Tuning an antibody against a Ner DNA-binding domain

The target is a Ner winged helix-turn-helix DNA-binding domain-containing protein from Gammaproteobacteria, or possibly one domain of it. The site spans charged and hydrophobic helix surfaces and nearby loops, including stretches near both ends of the chain.

Target sequence: MSKTIKTHSSEPQDWHRQDVLAAVRKKGSNLAELGRQHGYTNSKTVYNVFNVNYPKMQKIIADYLGLAPEEIWPSRYPARIAA

Starting antibody Fv: VH: QVQLQESGPGLVKPSETLSLTCTVSGGFLFLPYLSWGWIRQPPGKGLEWIGSISGSGNTYYNPSLKSRVTISVDTSKNQFSLKMNSMTAADTAVYYCARGWSYPYKYGDTYYQLHFAYWGQGTLVTVSS VL: QSALTQPPSVSGAPGQRVAISCTGSSANIGAYNAVHWYQQLPRTAPKLLIYGNSYRRSGVPDRFSGSQSGTSASLVITGLQPEDEADYFCQSYDRSLGRYVFGTGTKVTVL

The two are predicted to dock like this:
């Protein structure tokens, strides 16, 4: 099949949590350690980024990976066509 | 913040091989959903995608150029490169490196959604005797 | 063959609304391949404005919006500003050509 079977909206999705965790680990850290470096001593606070809109933690993780936060969590950074 | 900078010769003789390098700072080459592309723009004309290398290392080429193009990576220098053989005057253009993003998406193949959020400033390559 | 065609130019006074069409085919926009929009100032690299048909890149003013219907797409600029004077390109994937294609480009002039 050479044709993409897609009849629905091309709406961007957030990265899978596992992709975020693996990317941070591949770059030599982990979320708990990254959080500690930024003053978050409770690792559960850091992992809450996967459950709620958490702009500060989103930016910390994105900066570490060299990405914009919207490239990881596009659903949390609305890009509306019509206001 | 990721930044890209092209380097290489500005003048190439006909039939010679073009070699360009893109140096990436503030980011990593191999991350999910990313791609690294070469795009050119002939003077007074539109943009033409040459090819890309994905965050997993797969290469994709414009079919009209595929026979003479190679894209490669040097992870130790955080660089990716373009090699284009058999240059002609028609290949005179500004050459851009760019970081592409092919966002995850619920219903299908992310390949078709590739777009380029970060670009180098471009380098003019003139093919002339 | 299958290209993304745009009007060569559009113009408007400051504060006005301008729209830029991107006309494609069943091989690209009509195959549900997303449309992305770039601004290019003279002698500079393109700047991504809109991705995924309608999603504004972070930092792009909300006066820029994009839409897609059928085989065509549109970029709309409301409240036109002098700094919006630039070339604008759409982009999508073309399944017949097997490559990413960019539109023919539109020069926006602010009067």

Every structure and every effect on binding described here is computed, not measured. Residues are numbered sequentially along each chain, without an antibody numbering scheme, and antibody residues are marked heavy or light.

At the start, heavy Phe28, Leu31 and Leu34 cover a patch formed by target Lys27, Leu65 and Leu67. Heavy Pro32 and Tyr33 lie against target Trp15, heavy CDR3 reaches target Glu71 and the N-terminal loop, and light CDR2 meets the C-terminal tail. Each step makes substitutions in the template, meaning the best design so far, and is compared with it.

What does heavy F30D + P104K do to the starting design? Predicted binding is stronger, and this variant becomes the template. Heavy Phe30 only grazes target Lys26 and Lys27, whereas the aspartate packs against Lys26 and forms a salt bridge and a backbone hydrogen bond with it. Heavy Lys104 gives up the proline's backbone hydrogen bond to target Gln13 and its packing on Gln13 and Trp15. Placing an acid beside the lysines is the likelier source of the gain, though this step does not separate the substitutions.

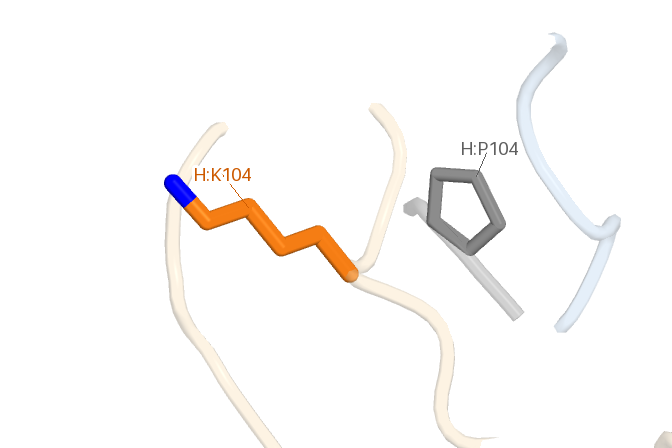
Heavy P104K, with the old binder laid onto the new pose, has the old side chain in gray and the new in orange; target residues, blue in close-ups, are too distant to appear. Each close-up shows one of several predicted models, with close polar atoms joined by dashes; the text counts only contacts that most of the models share.

How does heavy R99N + Y103L fare? It ranks worse and is dropped. Heavy Arg99 forms a salt bridge with target Glu71, but the shorter, neutral asparagine finds no lasting contact. Heavy Leu103 rests on target Pro12 as the tyrosine does, so the lost charge pair is the more plausible cause.

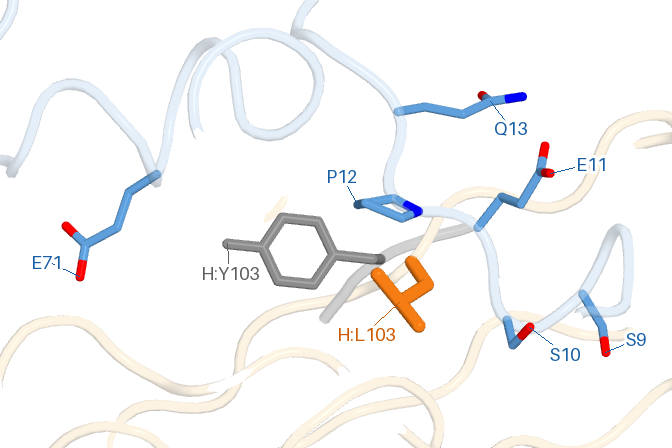
Heavy Y103L is shown with target Ser9 through Gln13 and Glu71.

What follows from heavy D30L alone? Predicted affinity is lower, so the aspartate stays. Leucine loses the salt bridge, hydrogen bond and packing with target Lys26 and merely brushes Lys27. This isolates heavy position 30 and suggests that the lysine pair suits a small acid better than a hydrophobic group.

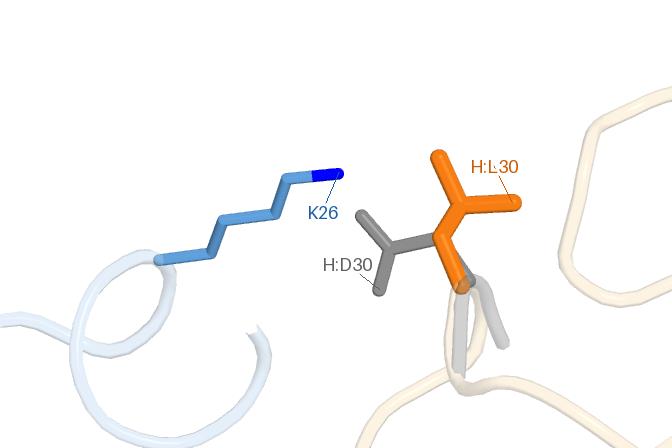
Heavy D30L is shown beside target Lys26.

Does heavy Y103F change the ranking? It stays about level, and the template stands. Phenylalanine keeps the packing on target Pro12 and adds Ser10, so the tyrosine hydroxyl appears dispensable here.

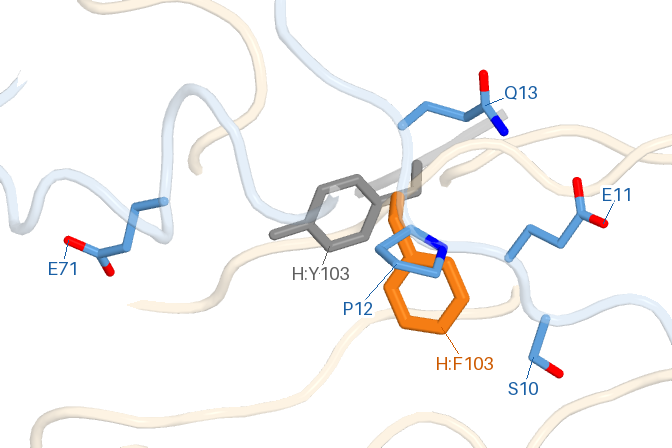
Heavy Y103F appears with target Ser10 through Gln13 and Glu71.

What is the effect of heavy K106Q? Predicted binding is essentially unchanged, and the lysine is kept. It has only glancing contact with target Glu11 and Gln13, as the glutamine does with target His8. With no salt bridge to lose, removing the charge seems to cost little.

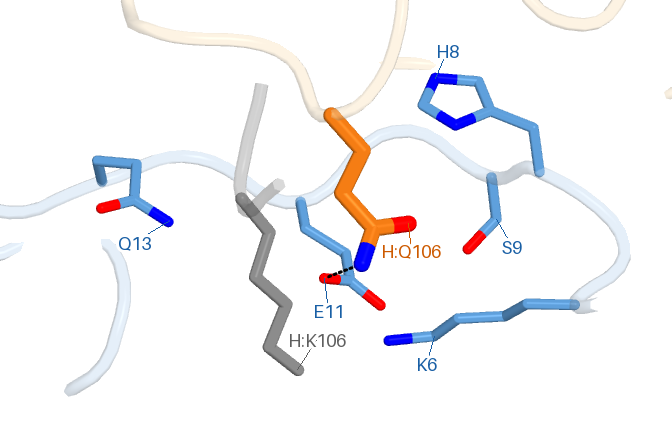
Heavy K106Q is drawn with target Lys6, His8, Ser9, Glu11 and Gln13.

How does heavy D30E + P32M compare with the template? The pair is predicted to diminish binding and is set aside. Heavy Glu30 keeps the packing and backbone hydrogen bond with target Lys26 but loses the salt bridge, which suggests that side-chain length matters as well as charge. Heavy Met32 still lies on target Trp15 and also reaches Asp19, while heavy Tyr33 stops packing on that aspartate. Either substitution could be responsible.

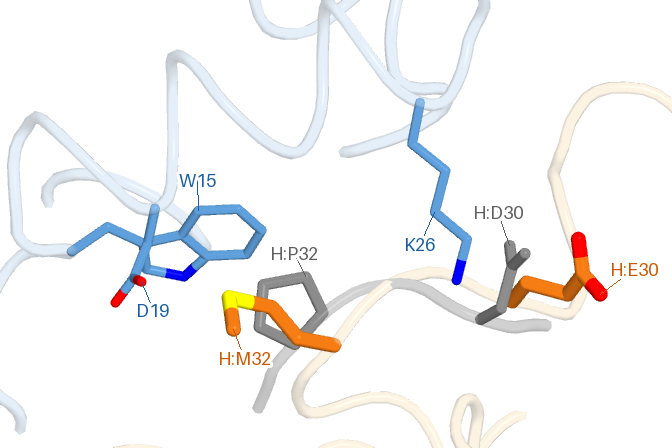
Heavy D30E + P32M is shown with target Trp15, Asp19 and Lys26.

What happens with light Y55L? Predicted affinity is about the same, so the tyrosine remains. Its ring lies against target Glu11, Ala79 and Ile81, while leucine keeps only Ala79. Heavy Leu34 regains contact with target Leu67, so the loss may be either offset or unimportant.

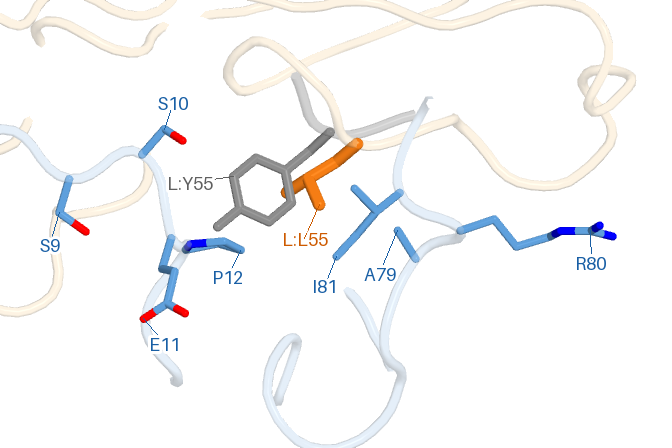
Light Y55L appears with target Ser9 through Pro12 and Ala79 through Ile81.

Where does heavy P32Y leave the design? It ranks worse, and the proline is retained. Proline packs against target Trp15, whereas tyrosine leaves that ring and only skims Asp19. The lost packing probably matters, and proline's constrained backbone may also help shape heavy CDR1. Contacts gained elsewhere, by heavy Leu34 and Arg99, do not make up the difference.

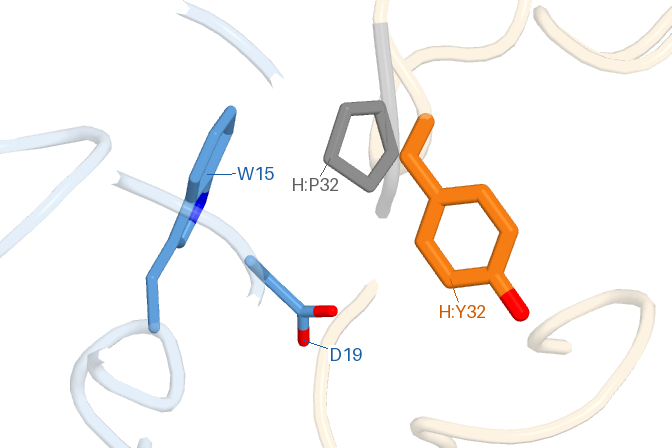
Heavy P32Y is shown with target Trp15 and Asp19.

What does light Y32G do? Predicted binding holds steady, and the template is unchanged. The tyrosine hardly meets target Lys6, and glycine is just as loosely placed near Lys6 and Ser10. The ring apparently contributes little.

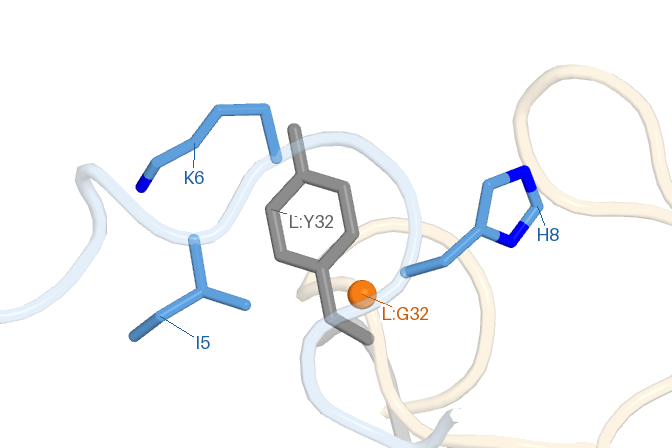
Light Y32G is drawn with target Ile5, Lys6 and His8.

And light Y32F? This also ranks about level and is not adopted. Phenylalanine has no persistent contact with the target, but the tyrosine's faint touch on target Lys6 leaves little to lose.

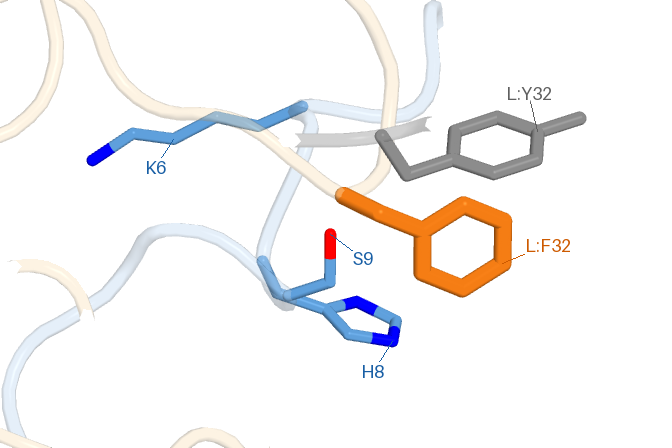
Light Y32F is drawn with target Lys6, His8 and Ser9.

What comes of heavy F28W + light S58D? Predicted binding is weaker, and neither is kept. Heavy Trp28 covers target Lys27 and Leu65 as phenylalanine does, and light Asp58, like serine, stays at the fringe of target Glu70. These contacts do not explain the decline. A poorer fit of the larger ring and repulsion between the two acids are both possible.

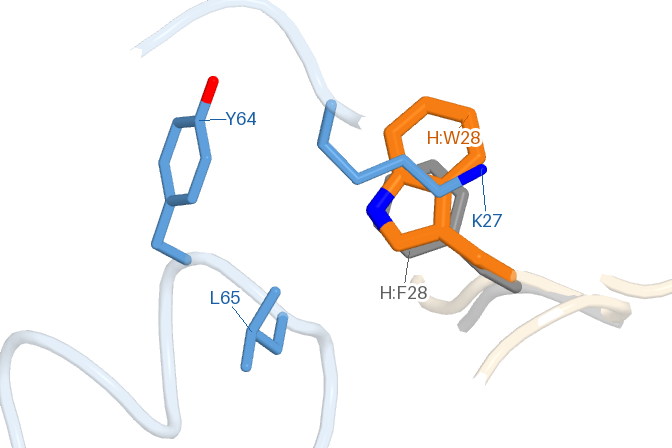
Heavy F28W is shown with target Lys27, Tyr64 and Leu65.

How does light S54F + S58Q perform? There is no clear shift in predicted affinity, so both serines stay. Light Phe54 packs against target Ile81, where serine only skirts Arg80, Ile81 and Ala82, and light Gln58 remains marginal to target Glu70. The added hydrophobic contact brings no evident benefit in this pairing.

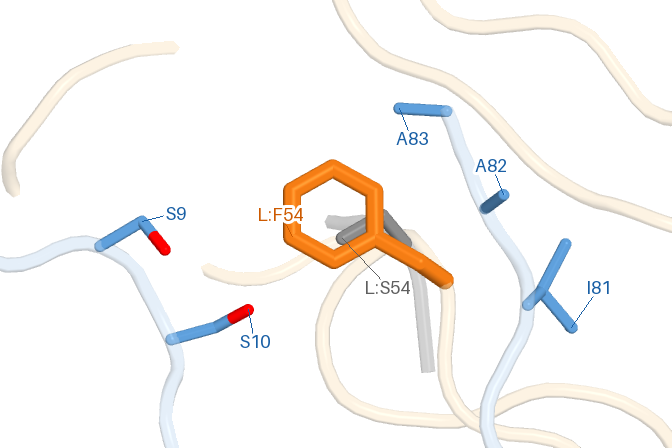
Light S54F appears with target Ser9, Ser10 and Ile81 through Ala83.

What is the result of heavy Y33L + light Y32N? Predicted affinity is lower, and the pair is discarded. Heavy Tyr33 packs on target Trp15 and Asp19 and hydrogen-bonds to Asp19 and the His16 backbone. Leucine, lacking both ring and hydroxyl, keeps only the Trp15 contact. Light Asn32 trades a faint touch on target Lys6 for a hydrogen bond to Ser9. Since earlier substitutions at that light position are neutral, losing heavy Tyr33 is the probable cause.

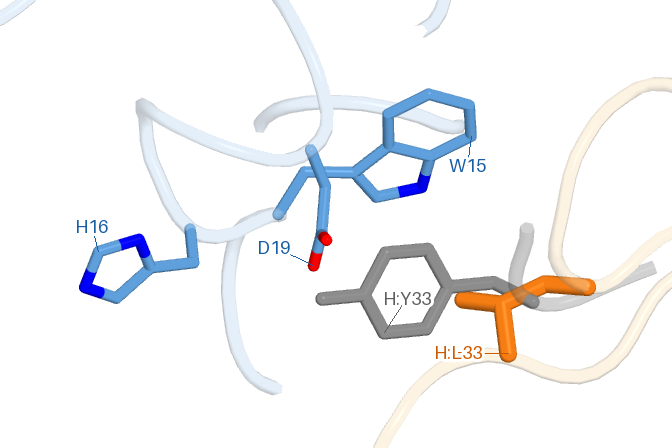
Heavy Y33L is shown with target Trp15, His16 and Asp19.

Does heavy G26Y + light Y32I move the prediction? The design ranks much as before, and the template stays. Heavy Tyr26 is scarcely in contact with target Gly66, just like the glycine it replaces. Light Ile32 finds packing on target Ile5 without apparent reward, so both positions look peripheral.

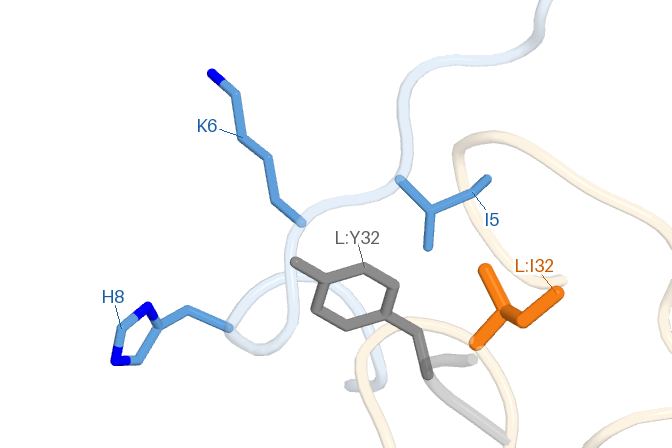
Light Y32I is drawn with target Ile5, Lys6 and His8.

What does heavy W101N + light S54I do? It is predicted to boost binding, and both substitutions enter the template. Heavy Trp101 packs against target Glu71, whereas asparagine hydrogen-bonds to it, an amide being a natural partner for a carboxylate. Light Ile54 turns the serine's loose approach to the tail into a backbone-to-backbone hydrogen bond with target Ala82, perhaps because a beta-branched residue favors an extended backbone. Heavy Lys106 and Tyr107 also gain packing on target Gln13 and Lys6, respectively. Neither substitution can be credited alone.

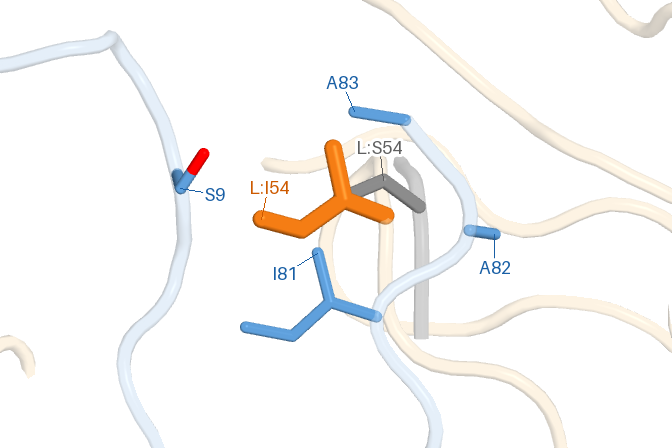
Light S54I appears with target Ser9 and Ile81 through Ala83.

How does light G52F fare on this template? Predicted affinity is higher, and the substitution is carried forward. Glycine only just reaches target Ser10, while phenylalanine lies across Ser10, Glu11 and Pro12. The ring probably fills unused space against this loop, where proline offers a good surface for aromatic packing. Packing on target Gln13 meanwhile passes from heavy Lys106 to heavy Tyr103.

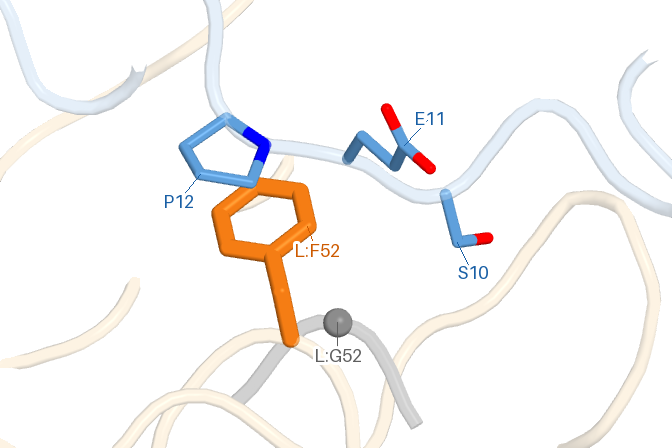
Light G52F is shown with target Ser10, Glu11 and Pro12.

What happens with heavy Y33H + Y105W? The variant ranks worse and is not kept. Heavy His33 preserves the packing on target Trp15 and Asp19 and the hydrogen bond to Asp19, but loses the bond to the His16 backbone. Heavy Trp105 packs on target Ser10 instead of Ser9 and lacks the tyrosine's bond to the Glu11 backbone. Either missing hydrogen bond could account for the decline, which comes despite new contacts from heavy Tyr103 to target Glu71 and Pro74.

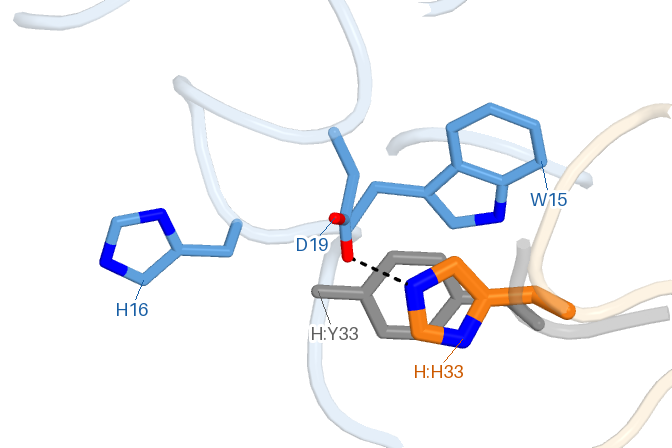
Heavy Y33H is shown with target Trp15, His16 and Asp19.

The best design overall carries heavy F30D + W101N + P104K and light G52F + S54I. It ranks far better than the starting antibody, and its interface is predicted with confidence.

Final sequence: VH: QVQLQESGPGLVKPSETLSLTCTVSGGFLDLPYLSWGWIRQPPGKGLEWIGSISGSGNTYYNPSLKSRVTISVDTSKNQFSLKMNSMTAADTAVYYCARGNSYKYKYGDTYYQLHFAYWGQGTLVTVSS VL: QSALTQPPSVSGAPGQRVAISCTGSSANIGAYNAVHWYQQLPRTAPKLLIYFNIYRRSGVPDRFSGSQSGTSASLVITGLQPEDEADYFCQSYDRSLGRYVFGTGTKVTVL

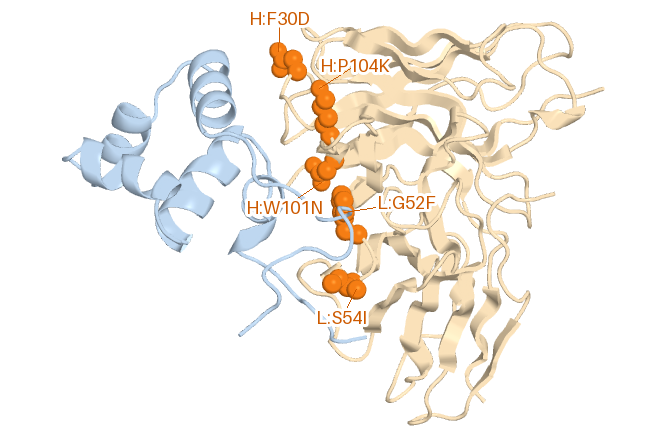
The whole final complex is shown with the target in pale blue, the binder in pale orange and the side chains that differ from the start as orange spheres.

What, then, does this target want from a binder? In heavy CDR1, the predictions favor a short acid at position 30 for target Lys26 and Lys27, proline at 32 against target Trp15, and tyrosine at 33 to reach both target Asp19 and the His16 backbone. Hydrophobic heavy Phe28, Leu31 and Leu34 cover the patch around target Leu65 and Leu67. Target Glu71 appears best served by a positive charge at heavy 99 and a small hydrogen-bonding side chain at heavy 101. Along the target's N-terminal loop, the predictions favor an aromatic ring at light 52 and retain tyrosine at heavy 105, while isoleucine at light 54 is carried beside the tail. The preferences at heavy 30 and 32 and light 52 rest on single substitutions; the others are inferred from paired substitutions or contacts alone.

The predictions argue against leucine at heavy 30 and tyrosine at heavy 32. Less directly, they discourage lengthening the acid at heavy 30, replacing heavy Tyr33, Arg99 or Tyr105, and combining a larger ring at heavy 28 with an acid at light 58. The substitutions tried at heavy 26 and 106 and light 32 and 55 show no predicted advantage, so a new contact at the rim is not enough reason to keep a change.